# Mutations in a minibinder against the S23 ribosomal protein

The target is the S23 ribosomal protein from Cyanobacteriota.

Target sequence: MSYREQFIWKNRIALAIQCYQLTEHFPKSELYGLTSQIRSSCVSVPSNIAEGYGRKTKTEYIQFLHIALGSLRELDTQLIIAKEVKLANQELFIPVMGEVDRLQGILVSTLQKMKT

Starting binder sequence: MSSEEFRRLKEEVLRDAIDHFREKKRRSPDPRSQASIDLIIMLLEALQEGDIDKGKKSVERYAEEHDIDPDYADELLELFRGVQRYFEELERRS

Co-folded model of the target and the binder:
Amino acid sequence: MSYREQFIWKNRIALAIQCYQLTEHFPKSELYGLTSQIRSSCVSVPSNIAEGYGRKTKTEYIQFLHIALGSLRELDTQLIIAKEVKLANQELFIPVMGEVDRLQGILVSTLQKMKT
Amino acid sequence: MSSEEFRRLKEEVLRDAIDHFREKKRRSPDPRSQASIDLIIMLLEALQEGDIDKGKKSVERYAEEHDIDPDYADELLELFRGVQRYFEELERRS
Repeated sequence: MSYREQFIWKNRIALAIQCYQLTEHFPKSELYGLTSQIRSSCVSVPSNIAEGYGRKTKTEYIQFLHIALGSLRELDTQLIIAKEVKLANQELFIPVMGEVDRLQGILVSTLQKMKT
Repeated sequence: MSSEEFRRLKEEVLRDAIDHFREKKRRSPDPRSQASIDLIIMLLEALQEGDIDKGKKSVERYAEEHDIDPDYADELLELFRGVQRYFEELERRS
């Protein structure tokens, strides 16, 4: 596993903890399900990277990274929606969404490097 | 975040991750994929106990019994040791 991949994996576990902390502030209103959706997205992202090691070809590993990026973009969308409908104090979204943006950038950069 | 809050959130994340992998294993048609998922579950369980090294022999034995590449098993062990150190660092700062 490369240093960049290890960094991504470690930071995603931290992101999951932050998302669970954030979603504890969400009400159990008719928007029921967005807490569950955010938590599911957080947990599924690291799993695709961990599975990529064994017998996967470079092509299969790139596919896992794309799935991970898609999950991270889904999480970003869910956080934007939660923020716009004010499910928690607006200040609480800033660090979590900032981390999502940073990890997206790292994944995109990693995928671009693997094309060359 | 307090140390107690961090430990509680860590437990919830790890429990949900284990449940996720258990479901993924049930849907997997391939015994080799199932065995690889089992290694991840074993390491997540070791993270819950806070001691990756306690589970090392079990992981190595399981990998050998299921013809999983020992280099892959070693890489997973190192990855999860890194996660454990990161959790310990975060808890120290909370």

All structures and binding outcomes described here are computed predictions, and none has been measured.

## Leucine 76 to glutamine

Binder Leu76, in helix 4, only grazes target Ala50. Its mutation to glutamine is predicted to be beneficial, and this candidate becomes the working design. Gln76 makes no consistent contact with the target, so the contacts do not explain the gain.

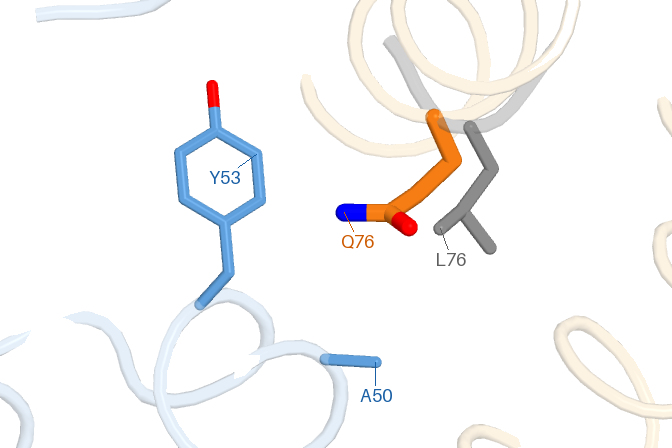
Leucine 76 to glutamine, with the old side chain in gray, the new one in orange, and target Ala50 and Tyr53 in blue. Each close-up shows one of several predicted models, with close polar atoms joined by dashes; the discussion ignores those that don't recur across predictions.

## Tyrosine 86 to phenylalanine

Binder Tyr86, in helix 4, rests against target Lys10 and Ala14. With phenylalanine here, the candidate ranks far lower and is discarded. The complex cannot be modelled reliably, leaving no new contacts to examine. Since only a hydroxyl is removed, that group appears to matter in this sequence context.

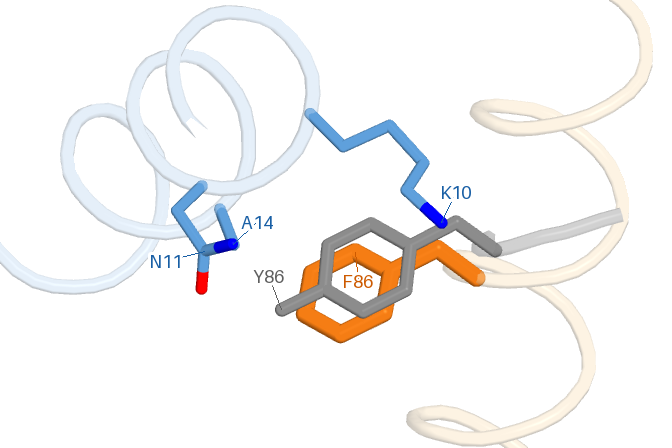
Tyrosine 86 to phenylalanine, with target Lys10, Asn11 and Ala14.

## Methionine 1 to phenylalanine, valine 13 to alanine, glutamate 75 to serine

The binder's terminal Met1 touches target Ile17 and Gln21, its Val13 in helix 1 sits against target Ala16, Ile17 and Tyr20, and its Glu75 in helix 4 brushes target Tyr53. Predicted binding is far weaker with the three mutations, and none is kept. No reliable binding arrangement emerges. Alanine may underfill the hydrophobic patch, but the individual effects cannot be separated.

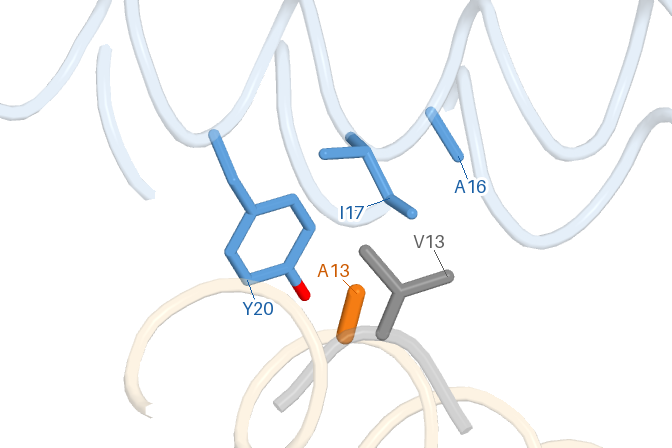
Valine 13 to alanine, with target Ala16, Ile17 and Tyr20.

## Phenylalanine 80 to methionine

Binder Phe80, in helix 4, lies against target Trp9. Methionine lowers predicted affinity, so phenylalanine stays. Met80 still reaches the same tryptophan, which suggests that a flexible chain fills this space less well than a rigid aromatic ring.

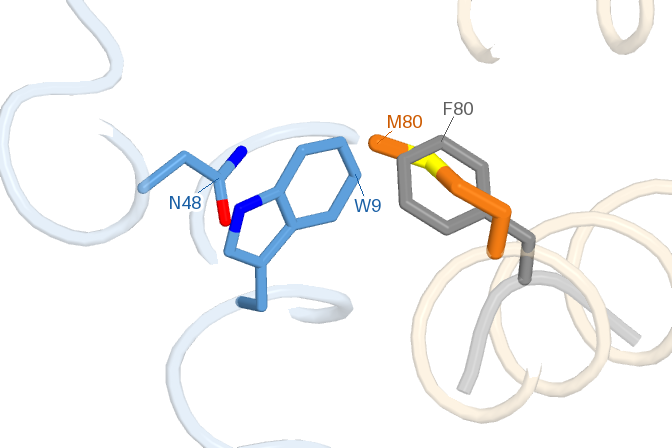
Phenylalanine 80 to methionine, with target Trp9 and Asn48.

## Glycine 82 to serine

Binder Gly82, in helix 4, has only marginal contact with target Lys10. Serine improves predicted binding and enters the working design. Ser82 forms a hydrogen bond with that lysine, a plausible source of the gain. Replacing a flexible glycine may also steady the helix.

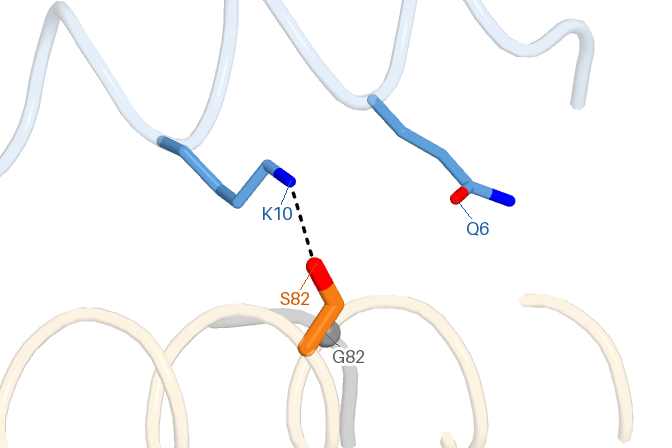
Glycine 82 to serine, with target Gln6 and Lys10.

## Phenylalanine 21 to alanine

Binder Phe21, in helix 1, leans on target Ser47. Truncation to alanine is predicted to be neutral and is not adopted. Ala21 scarcely reaches the serine, and binder Met1 loses target Gln21. However, binder Asp16 now meets target Val43, while binder Lys24 touches target Ser47 and hydrogen-bonds to Asn48. These new contacts may offset the missing ring.

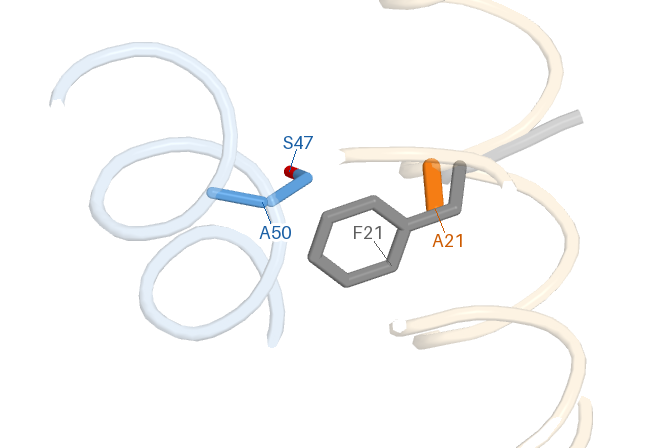
Phenylalanine 21 to alanine, with target Ser47 and Ala50.

## Histidine 20 to phenylalanine, lysine 24 to arginine

In binder helix 1, His20 hydrogen-bonds to target Ser47, and Lys24 forms a salt bridge with target Glu51. The double mutant ranks higher and becomes the working design.

Phe20 covers target Ser44 and Ser47, while Arg24 keeps the salt bridge and adds a hydrogen bond to target Asn48. Binder Phe21 also reaches target Glu51, and binder Asp69 pairs with target Lys56, although binder Asp16 loses its packing against target Tyr20. The broader ring and arginine's additional hydrogen-bond donors could each contribute.

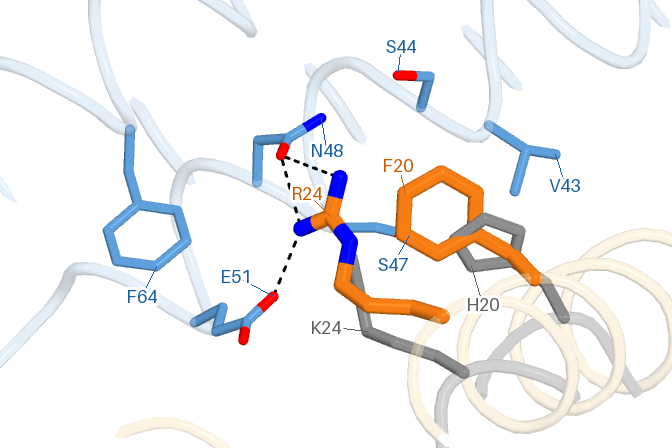
Histidine 20 to phenylalanine and lysine 24 to arginine, with target Val43, Ser44, Ser47, Asn48, Glu51 and Phe64.

## Phenylalanine 20 to tyrosine, isoleucine 40 to alanine, tyrosine 72 to glutamate

Binder Phe20 contacts target Ser44 and Ser47, and Ile40 in binder helix 2 contacts target Glu51. Tyr72, in binder helix 4, hydrogen-bonds to that glutamate's backbone and lies along target Gly54 and Arg55. The combined mutations are predicted to be deleterious and are dropped.

Tyr20 retains only target Ser44, Ala40 shifts to target Ile49, and Glu72 retains only target Gly54, amid other contact changes. Losing the Tyr72 ring and hydrogen bond is one possible cause, though no mutation is isolated.

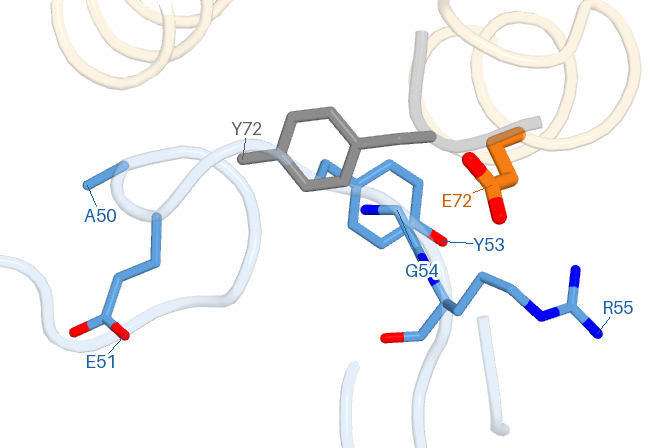
Tyrosine 72 to glutamate, with target Ala50, Glu51, Tyr53, Gly54 and Arg55.

## Valine 13 to isoleucine

Binder Val13 occupies the patch formed by target Ala16, Ile17 and Tyr20. Predicted binding is weaker with isoleucine, and the working design keeps valine. Ile13 touches the same residues, but binder Met1 and Leu9 lose target Ile17, and the salt bridge from binder Asp69 to target Lys56 disappears. In this background, the extra bulk may shift neighboring contacts.

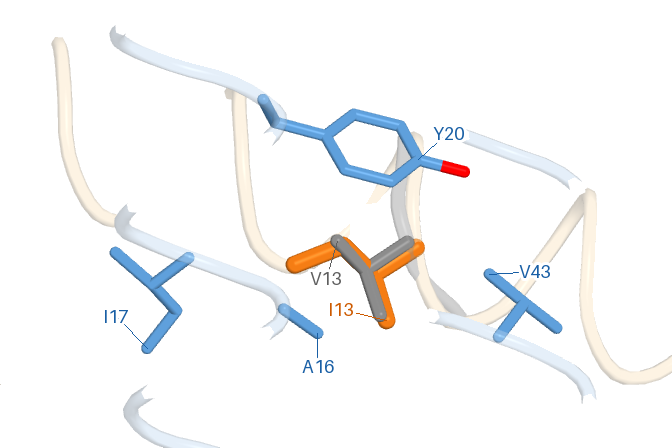
Valine 13 to isoleucine, with target Ala16, Ile17, Tyr20 and Val43.

## Tyrosine 86 to phenylalanine

In a binder now carrying Ser82, Phe20 and Arg24, Tyr86 still contacts target Lys10 and Ala14. Phenylalanine greatly reduces predicted binding and is not retained. Phe86 preserves both contacts, and the hydrogen bond from binder Ser82 to target Lys10 returns. Farther away, binder Tyr72 and Gln76 lose hydrogen bonds to the backbone of target Glu51 and Ala50, respectively, suggesting that helix 4 sits differently.

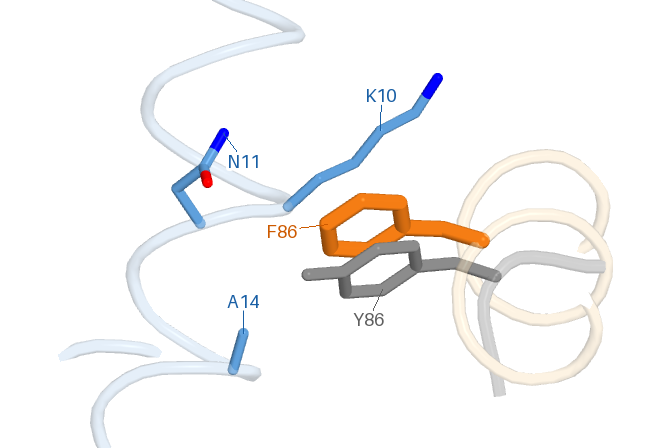
Tyrosine 86 to phenylalanine, beside target Lys10, Asn11 and Ala14.

## Valine 13 to isoleucine, glutamate 75 to alanine, phenylalanine 80 to tryptophan

Binder Val13 contacts target Ala16, Ile17 and Tyr20, binder Glu75 lies against target Tyr53 and Gly54, and binder Phe80 now lacks a stable target partner. Predicted affinity is higher with the three mutations, and all are carried forward.

Ile13 touches target Ile17 and Tyr20, Ala75 keeps target Tyr53, and Trp80 reaches target Ala50. Binder Glu78 gains hydrogen bonds to target Tyr53 and the target's Met1 backbone, and binder Tyr72 bonds to target Arg55. Binder Met1, Phe6 and Leu9 lose target Ile17. Because Ile13 alone is unfavorable, the gain probably depends on the larger ring at 80, the smaller uncharged residue at 75, or both.

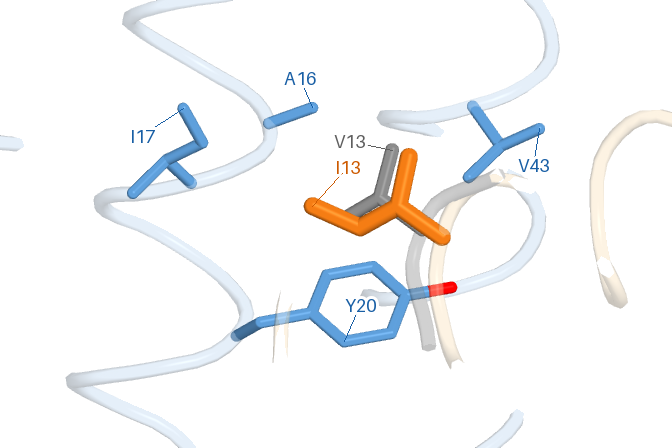
Valine 13 to isoleucine, beside target Ala16, Ile17, Tyr20 and Val43.

## Tyrosine 86 to phenylalanine

Binder Tyr86 now rests on target Lys10 and Ile13. With phenylalanine, predicted binding is essentially unchanged, and tyrosine stays. Phe86 makes the same contacts. The hydroxyl's importance seems to depend on context, perhaps because helix 4 now has additional anchors.

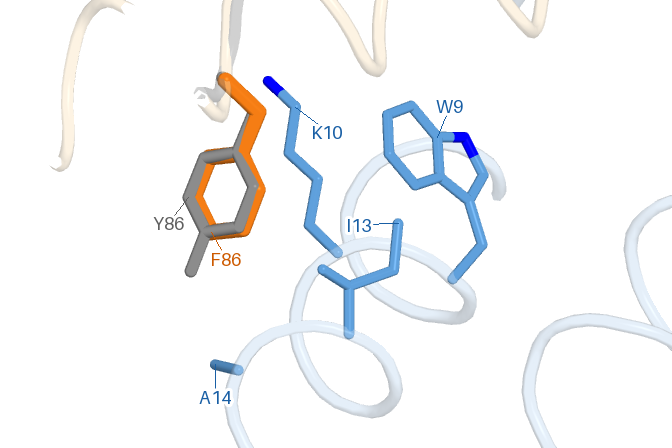
Tyrosine 86 to phenylalanine, with target Trp9, Lys10, Ile13 and Ala14.

## Isoleucine 40 to arginine

Binder Ile40, in helix 2, sits against target Glu51. Arginine is predicted to be strongly deleterious and is rejected. Arg40 forms a salt bridge with that glutamate but also approaches the positively charged target Arg55. Binder Phe21 loses target Glu51, and binder Tyr72 loses its hydrogen bond to target Arg55. Repulsion and crowding probably outweigh the new ion pair.

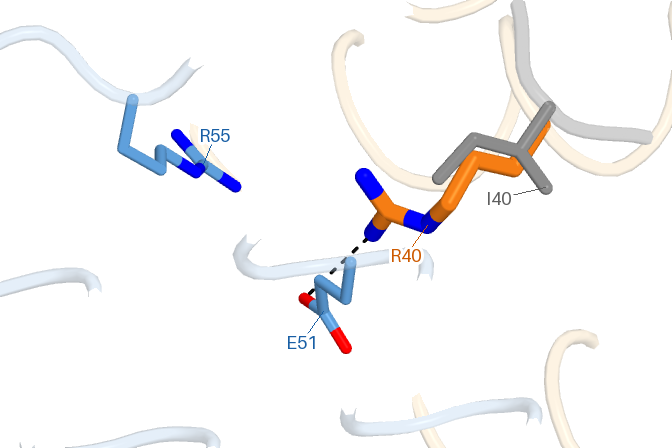
Isoleucine 40 to arginine, with target Glu51 and Arg55.

## Serine 36 to isoleucine, valine 83 to glycine

Binder Ser36, in helix 2, skims target Arg55, while binder Val83, in helix 4, contacts target Trp9 and Ile13. This candidate ranks far below the working design and is set aside.

Ile36 presses against target Arg55, and Gly83 hardly reaches the valine's former partners. Binder Tyr72 loses its hydrogen bond to that arginine, and binder Glu78 loses its bonds to target Met1 and Tyr53. Added bulk at 36, a cavity at 83, or their combination could disturb this network.

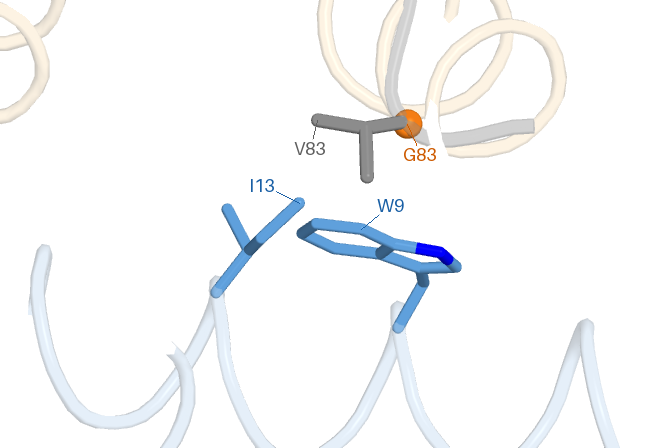
Valine 83 to glycine, with target Trp9 and Ile13.

## Alanine 17 to methionine

Binder Ala17, in helix 1, makes only glancing contact with target Val43 and Ser47. Predicted binding is stronger with methionine, which joins the working design. Met17 extends onto target Val43 and Pro46, although binder Val83 loses target Ile13. The longer side chain likely buries nonpolar surface that alanine leaves uncovered.

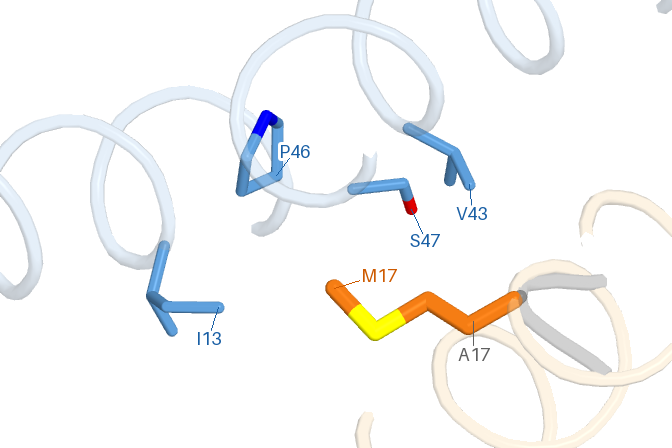
Alanine 17 to methionine, with target Ile13, Val43, Pro46 and Ser47.

## Glutamate 5 to lysine, isoleucine 13 to serine

In binder helix 1, Glu5 lies near the similarly charged target Glu24, and Ile13 covers target Ala16, Ile17 and Tyr20. Predicted affinity is much lower for the double mutant, so neither mutation is kept.

Lys5 makes little contact with target Glu24, and Ser13 retains only target Tyr20. Binder Leu9 and Phe87 gain target Glu24 and Ile17, respectively. A small polar residue on a hydrophobic patch is the likelier cause of the loss, though lysine may contribute.

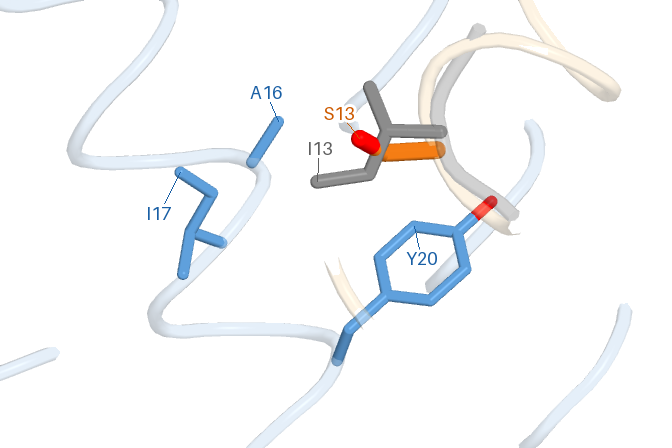
Isoleucine 13 to serine, with target Ala16, Ile17 and Tyr20.

## Glutamate 12 to leucine, aspartate 16 to glutamate, isoleucine 37 to methionine

In binder helix 1, Glu12 touches target Tyr20 and pairs with target Arg39 while lying near target Glu24, and Asp16 hydrogen-bonds to the same tyrosine. Binder Ile37, in helix 2, grazes target Glu51. Together the mutations are predicted to be neutral, and the working design stands.

Leu12 keeps only the tyrosine contact, Glu16 moves to target Ser40 and Val43, and Met37 meets target Glu51 as binder Ile40 leaves it. Binder Phe20 also gains target Asn48. New packing and relief of repulsion may balance the lost polar bonds.

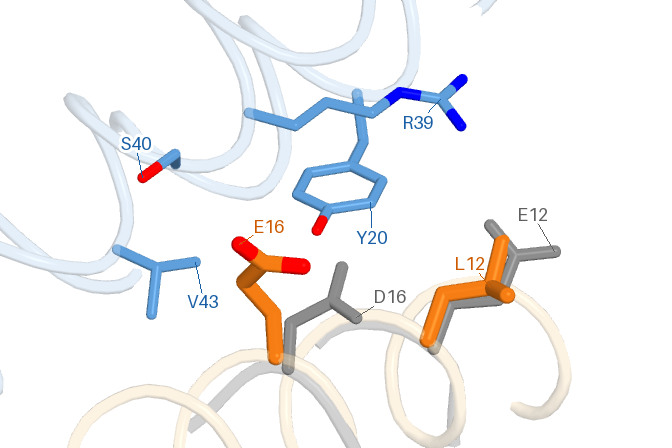
Aspartate 16 to glutamate and glutamate 12 to leucine, with target Tyr20, Arg39, Ser40 and Val43.

## Glutamate 5 to glutamine, valine 83 to glycine

Binder Glu5 sits near target Glu24, and binder Val83 touches target Trp9. The pair of mutations leaves predicted binding about the same and is not adopted.

Gln5 hydrogen-bonds to target Glu24, binder Leu9 gains target Tyr20, and Gly83 has only faint contact with the tryptophan. A gain at 5 may cancel a loss at 83, or both effects may be small. The latter would implicate binder Ile36 in the earlier Gly83 result, although the backgrounds differ.

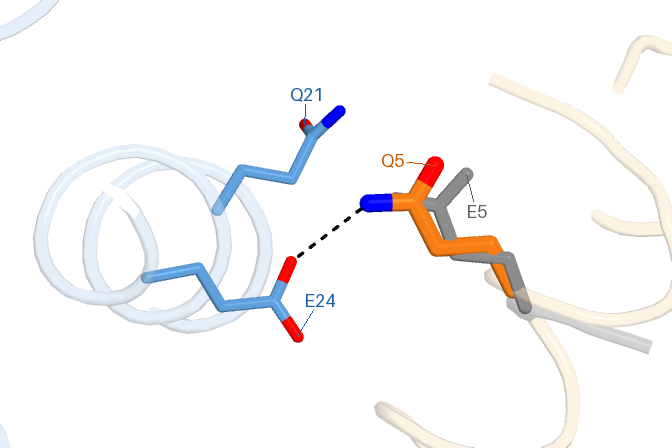
Glutamate 5 to glutamine, with target Gln21 and Glu24.

## The final design

The best design overall is the candidate that introduces Met17. It also carries Ile13, Phe20, Arg24, Ala75, Gln76, Trp80 and Ser82. It ranks far higher than the starting binder, and its interface is predicted with confidence.

Final binder sequence: MSSEEFRRLKEEILRDMIDFFRERKRRSPDPRSQASIDLIIMLLEALQEGDIDKGKKSVERYAEEHDIDPDYADAQLELWRSVQRYFEELERRS

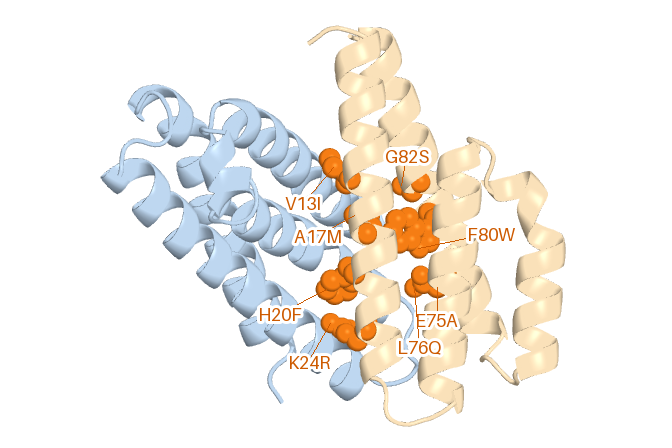
The final complex, with the target in pale blue, the binder in pale orange, and side chains that differ from the start as orange spheres.

## What the predictions favor

On binder helix 1, the predictions favor a branched hydrophobic residue at 13 against target Ala16, Ile17 and Tyr20, with the choice of valine or isoleucine depending on context. They also favor a long nonpolar side chain at 17 that reaches target Val43 and Pro46. Binder Phe20 and Arg24 are supported as a pair, with the ring over target Ser44 and Ser47 and the arginine engaging target Asn48 and Glu51.

On binder helix 4, they favor a large aromatic residue at 80 beside target Trp9 and Ala50, with tryptophan supported alongside binder Ile13 and Ala75, and they prefer serine to glycine at 82. In the final model, binder Tyr72, Gln76 and Glu78 hydrogen-bond to the target backbone, while binder Leu79 supplies hydrophobic contact around target Trp9 and Tyr53. Tyrosine is the safer residue at 86, where phenylalanine is at best neutral.

The predictions argue against arginine at binder position 40, close to target Arg55, and against methionine at 80. More tentatively, because the evidence comes from combined mutations, they disfavor alanine or serine at 13, added bulk at 36, and glutamate in place of binder Tyr72.